Antibody side chains at a helix and strand surface of aspartate 1-decarboxylase

The surface of aspartate 1-decarboxylase covered by this antibody Fv centers on a short helix bearing two aspartates and a methionine. Strands and loops flank it, offering backbone groups for hydrogen bonding to the heavy chain on one side and the light chain on the other. All structures and effects on binding described here are computed, and none has been tested by experiment.

Target sequence: MQCTMLKAKLHQARVTHAELEYEGSCAIDGDLMDMAGILEYEQIQIYNIDNGERFETYAIRGEAGSKIISVNGAAAHKAQPGDRVIICAYANYTSAELINFKPSLIYMAEGNEVKGTSNAIPVQVA

Starting design: VH: EVQLVQSGAEVKKPGSSVKVSCKASGGTFSEYAISWVRQAPGQGLEWMGVIFPSLGRIDYAQKFQGRVTITADESTSTAYMELSSLRSEDTAVYYCARAQSPITWSALGYWGQGTLVTVSS VL: NFMLTQPHSVSESPGKTVTISCTRSSGEIKDFRVQWYQQRPGSAPTTVIYRNKNRPSGVPDRFSGSIDSSSNSASLTISGLKTEDEADYYCQSLGDGVWYVVFGGGTKLTVL

Residues are numbered sequentially along each chain, without an antibody numbering scheme. At the start, heavy CDR-H2 lies against target S104, I106, T117 and N119, while heavy F52, heavy I103 and light W99 gather around target M35. Light R33 and R51 both form salt bridges with target D31. Each variant is compared with the working design, the best one up to that point.

The first variant is heavy P102I, at a CDR-H3 proline that only grazes target M35. The swap is predicted to be very damaging. The variant cannot be placed reliably on the target. So slight a contact hardly explains this, and the proline may instead matter for the shape of the loop.

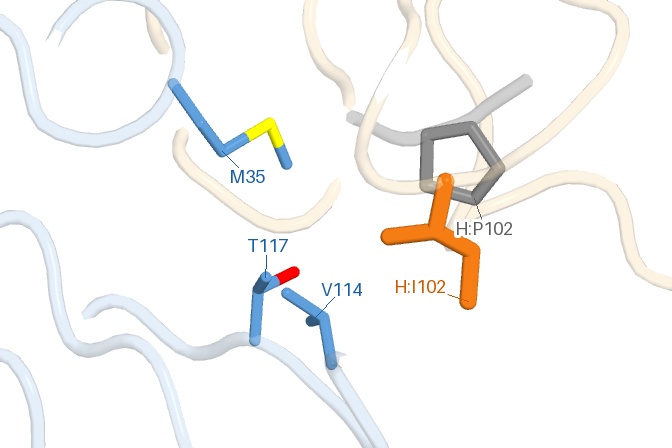
Heavy P102I is shown with target M35, V114 and T117, with the old side chain in gray, the new one in orange and target residues in blue. The close-ups each come from a single predicted structure, whose polar contacts are dashed; the discussion ignores those that don't recur across predictions.

Heavy W105I is paired with light R33H. The tryptophan brushes target D34 and M35, while the CDR-L1 arginine, besides bridging to target D31, rests on A64 and hydrogen bonds to its backbone. Predicted affinity decreases sharply. Isoleucine keeps the faint contacts, but histidine retains only the packing on A64, and heavy I103 stops packing against target D31 and L32. The lost salt bridge is a plausible cause, although the swaps are not separated here.

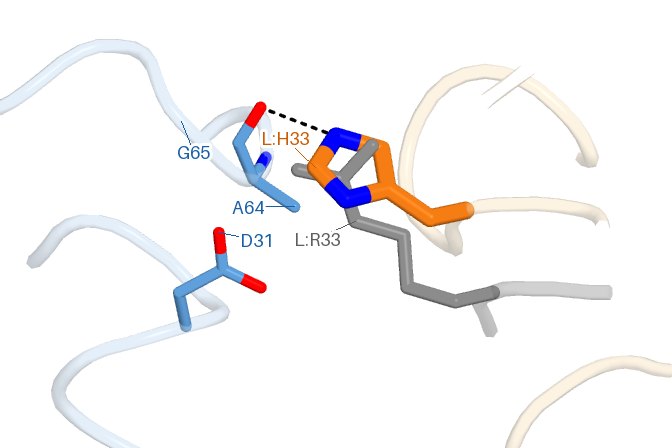
Light R33H is shown with target D31, A64 and G65.

Another variant combines light R33H with heavy P102H, altering both the partner of target D31 and the proline beside target M35. It is computed to be highly unfavorable. No dependable binding arrangement emerges, and lost charge pairing, an altered CDR-H3 or both could be responsible.

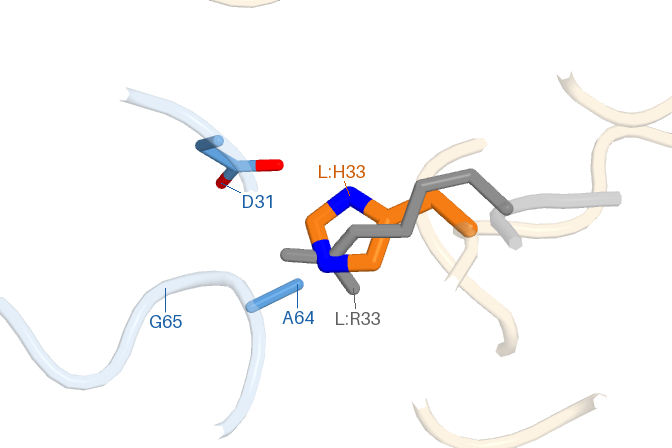
The light R33H swap of this pair appears beside target D31, A64 and G65.

Heavy G56D adds an acidic side chain to CDR-H2, where glycine makes marginal contact with target K102 and N119. By the model, this variant is far less likely to bind. Its position on the target is uncertain, so one can only infer that the turn needs the small size or backbone freedom of glycine.

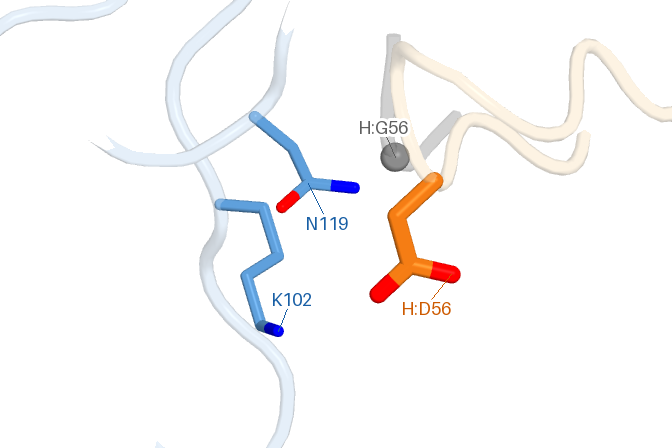
Heavy G56D is shown with target K102 and N119.

Light R33S changes only the arginine that engages target D31 and A64. The predicted effect is negative. Serine scarcely reaches either residue. Elsewhere, heavy E31 gains a hydrogen bond to target T117, and heavy L55 loses its backbone hydrogen bond to target S104. A short, neutral side chain probably cannot replace the reach and charge of arginine.

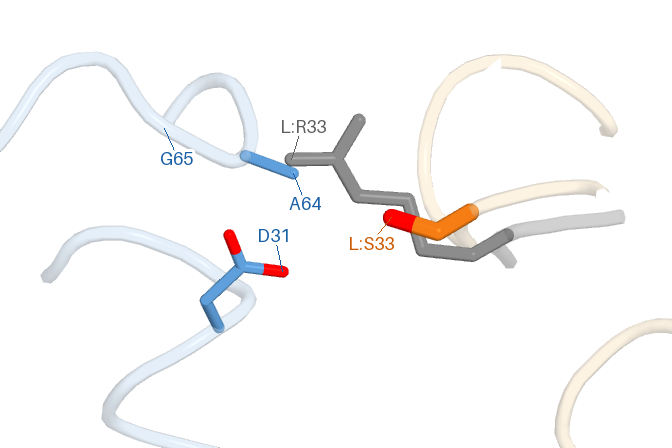
Light R33S is shown with target D31, A64 and G65.

Heavy L55S replaces a leucine that nestles against target S104, I106 and T117 and bonds through its backbone to S104. Predicted affinity decreases greatly. The model finds no convincing complex, which suggests that this strand surface needs nonpolar bulk to cover it.

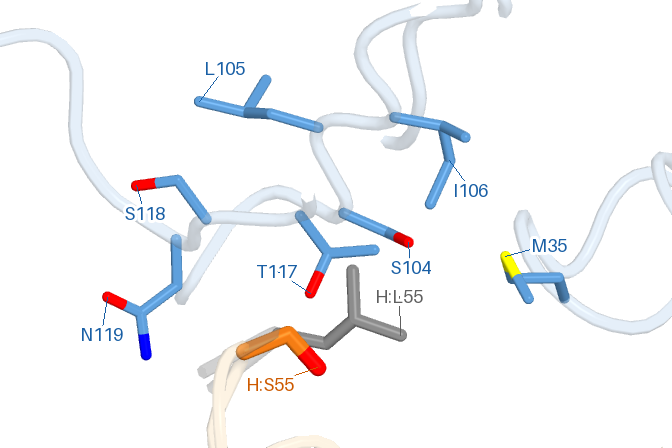
Heavy L55S is shown among target residues including M35, S104, I106 and T117.

Heavy P53T and light V98P are made together. The heavy proline bonds through its backbone to target N119, and the valine in CDR-L3 lies against target G37 and L39. The pair is predicted to be advantageous and enters the working design. Both new residues keep those contacts, while light W99 loses its hydrogen bond to the backbone of target D34. The contacts do not explain the gain, and neither swap can be credited alone.

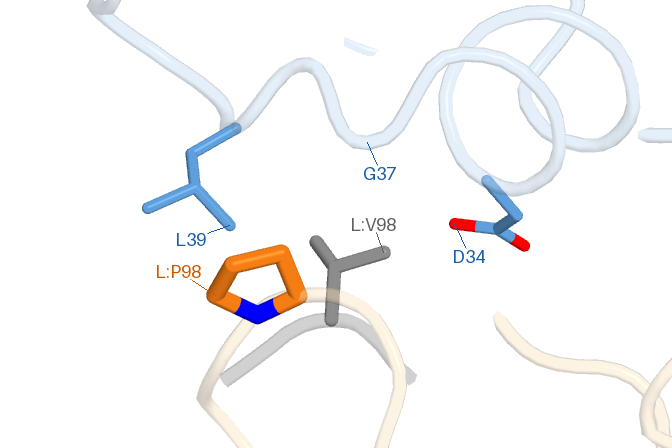
Light V98P is shown with target D34, G37 and L39.

Light P98I and W99F alter neighboring CDR-L3 residues, the proline over target G37 and L39 and the tryptophan against target M35. The combination is computed to be strongly unfavorable. Its contacts cannot be assigned with confidence. A looser loop or a smaller aromatic ring might each weaken the fit at the end of the helix.

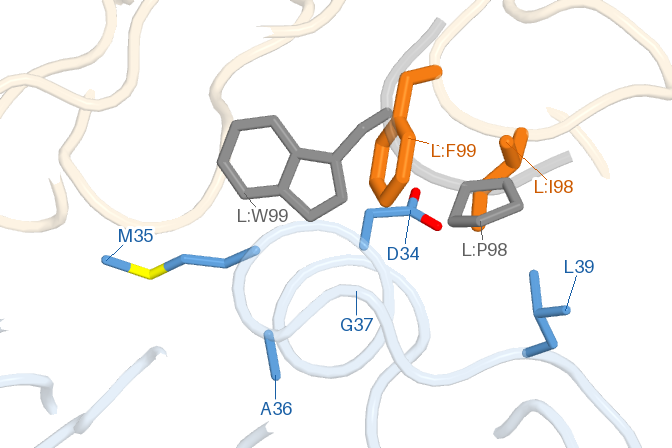
Light P98I and W99F are shown with target D34, M35, A36, G37 and L39.

Heavy S101D changes a CDR-H3 serine that has no persistent contact with the target. The predicted effect is positive, and the swap is carried forward. Aspartate makes no lasting contact either, although light W99 now also rests on target G37. Any benefit is presumably indirect, perhaps through the arrangement of the loops.

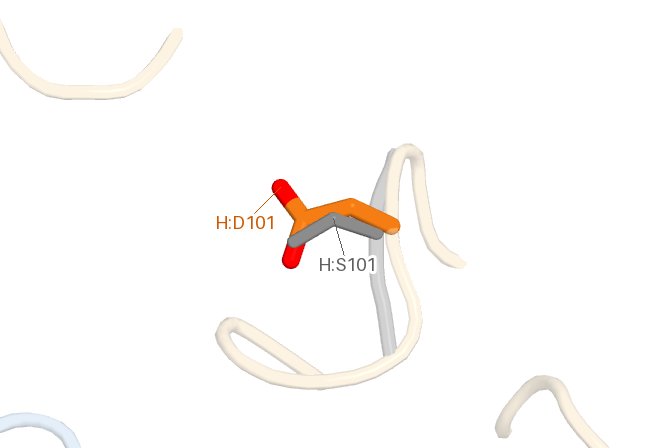
Heavy S101D is shown with no target residue near enough to draw.

Light R33N puts an amide in place of the arginine, which in the working design pairs with target D31 and lies against A64. The swap is predicted to be severely damaging. No reliable complex results, probably because asparagine, although able to hydrogen bond, has neither the length nor the charge for the salt bridge.

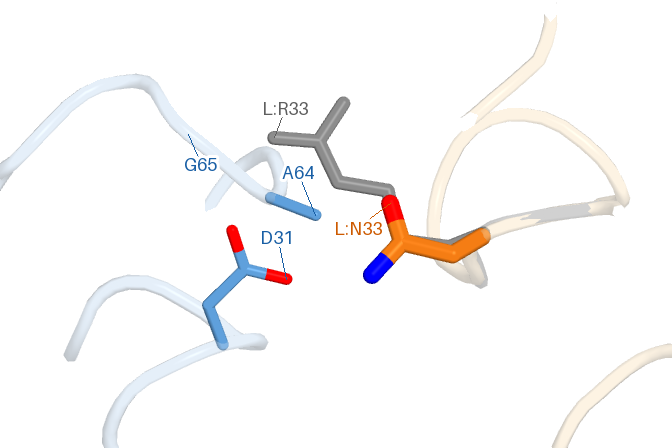
Light R33N, overlaid on the working design's pose, is shown with target D31, A64 and G65.

Light L94E replaces the CDR-L3 leucine that leans on target D34. This variant is much less likely to bind, by the model. Its placement is unresolved, but a carboxylate beside an aspartate would be expected to bring repulsion where there was packing.

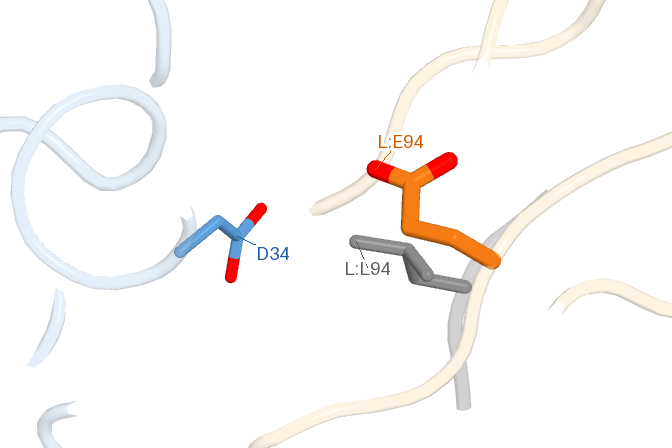
Light L94E is shown with target D34.

Light R33H is now made alone, at the arginine contacting target D31 and A64. The predicted effect is strongly negative. The model settles on no clear binding geometry. Histidine is shorter and mostly uncharged at neutral pH, which likely makes it a poor partner for the aspartate even without a second swap.

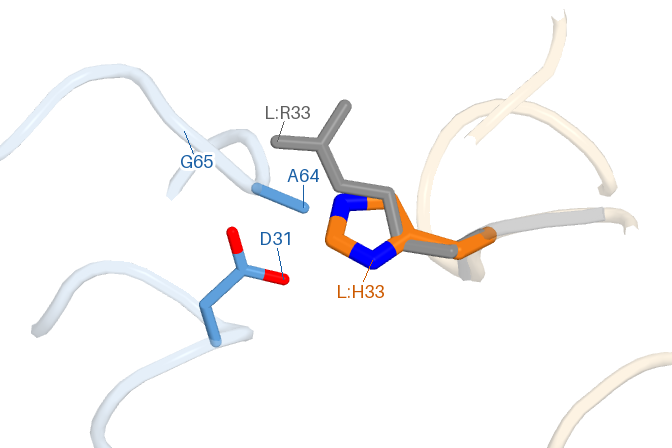
Light R33H, overlaid on the working design's pose, is shown with target D31, A64 and G65.

Heavy L55T comes with light P98L. Here the leucine touches target M35, S104, I106 and T117, and the proline touches target L39. Predicted affinity decreases steeply. There is no trustworthy complex to inspect. Threonine, like serine, may be too small and polar for the leucine's site, though the light chain swap could also contribute.

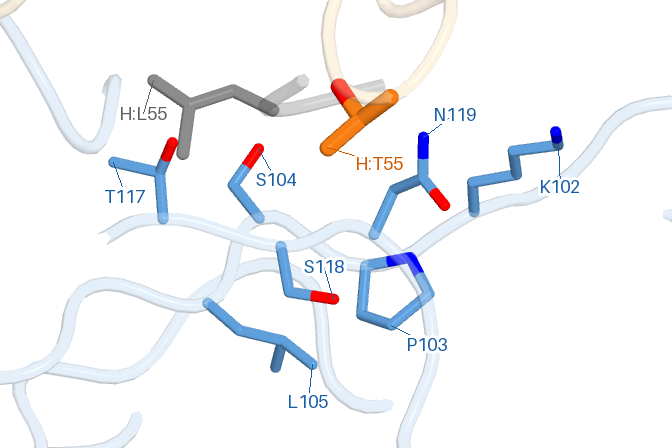
Heavy L55T, overlaid on the working design's pose, is shown with target residues including S104, T117 and N119.

Light F32Y and R33A change a phenylalanine lying against target R61 and the arginine at target D31 and A64. The pair is computed to be very unfavorable. Tyrosine preserves the contact with R61, whereas alanine has no stable hold on the target. Across the interface, heavy T53 and S54 lose backbone hydrogen bonds to target N119 and S118, respectively, and heavy L55 leaves target M35. Given the single swaps at light position 33, loss of the arginine is the likelier cause.

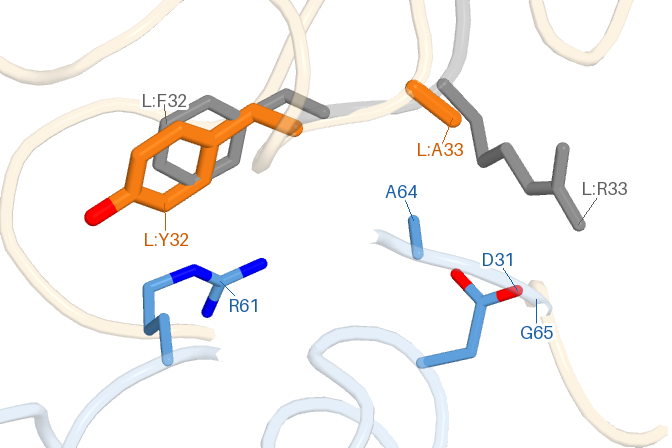
Light F32Y and R33A are shown with target D31, R61, A64 and G65.

Light D31T replaces a CDR-L1 aspartate whose backbone hydrogen bonds to target R61. The swap is predicted to be highly advantageous and joins the working design. Threonine keeps that bond, adds another to R61 and fits against target R61 and G62. Light K30 also gains a bond from its backbone to that of target A64, and light R33 now packs against target D31. Although aspartate might seem the natural partner for arginine, it formed no salt bridge here, and the hydroxyl and methyl of threonine appear to seat the loop more closely.

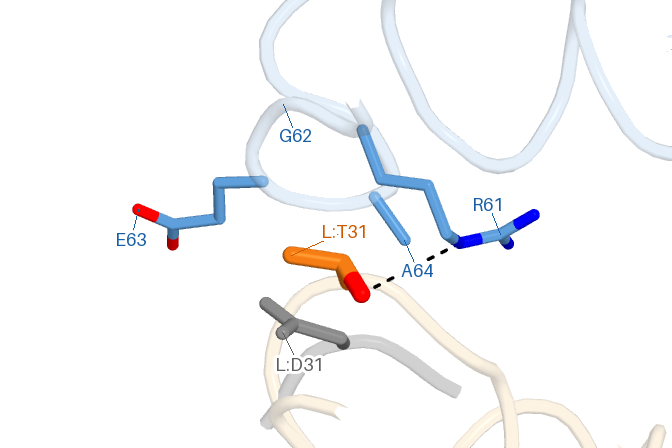
Light D31T is shown with target R61, G62, E63 and A64.

Light K30V changes the lysine whose backbone bonds to that of target A64. It is predicted to be tolerated, with essentially no change, and the working design keeps lysine. Valine makes the same bond, as seems reasonable for a contact that does not use the side chain.

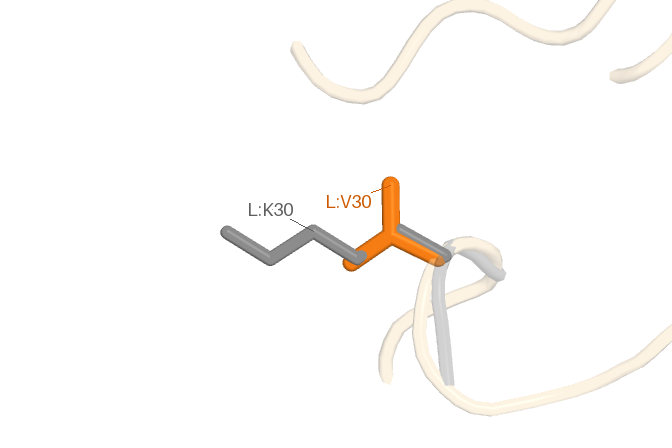
Light K30V is shown with no target residue near enough to draw.

Heavy G56F and light T31R replace the glycine at the fringe of target K102 and N119 and the threonine on target R61 and G62. Together they are predicted to be very damaging. Phenylalanine packs against target N100, F101, K102 and N119, and heavy S54 gains a backbone bond with N119. The new arginine keeps the backbone bond to target R61 and forms a salt bridge with target E40, but brings its positive charge close to R61. The bond from light K30 to target A64 and the packing of light R33 on target D31 both disappear. Repulsion in CDR-L1 or strain from replacing the glycine may outweigh the added contacts.

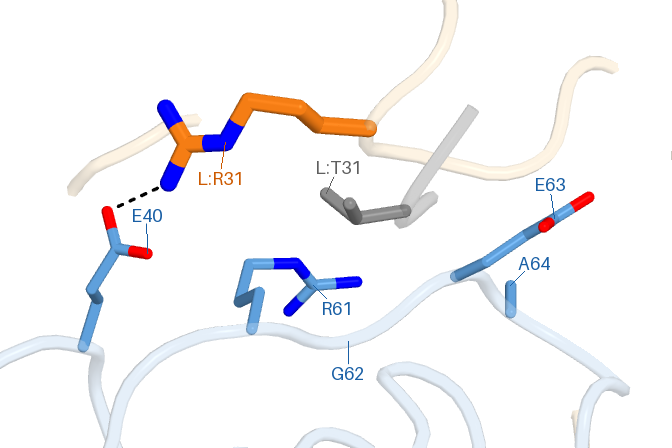
Light T31R is shown with target E40, R61, G62, E63 and A64.

The best design overall carries heavy P53T and S101D with light D31T and V98P. Its interface is modeled with confidence, and its predicted binding is far better than that of the start.

Final design: VH: EVQLVQSGAEVKKPGSSVKVSCKASGGTFSEYAISWVRQAPGQGLEWMGVIFTSLGRIDYAQKFQGRVTITADESTSTAYMELSSLRSEDTAVYYCARAQDPITWSALGYWGQGTLVTVSS VL: NFMLTQPHSVSESPGKTVTISCTRSSGEIKTFRVQWYQQRPGSAPTTVIYRNKNRPSGVPDRFSGSIDSSSNSASLTISGLKTEDEADYYCQSLGDGPWYVVFGGGTKLTVL

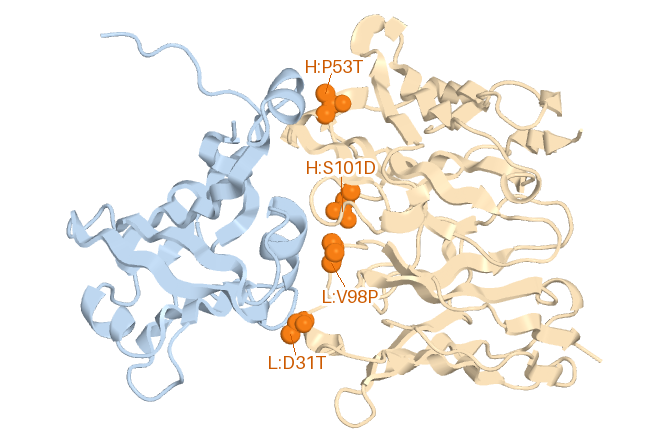
The final complex is shown with the target in pale blue, the binder in pale orange and the side chains that differ from the start as orange spheres.

Against this surface, the predictions favor a long, positive arginine at light 33 to pair with target D31, and nonpolar leucines at heavy 55, over target M35, S104, I106 and T117, and at light 94, against target D34. Beside target R61 they favor a small, neutral threonine at light 31, with an aromatic ring retained at light 32. Heavy T53 and S54 hydrogen bond along target T117 to N119, heavy R57 and W105 bond to the helix backbone, and heavy I103 covers target M35 and V114. Light 30 contributes through its backbone and accepts lysine or valine. Aspartate at heavy 101, and threonine at heavy 53 together with proline at light 98, are preferred for reasons the contacts leave open. The predictions argue against shorter, neutral residues at light 33, small polar ones at heavy 55, acids at light 94 or heavy 56, and replacing the proline at heavy 102, however little of the target it touches.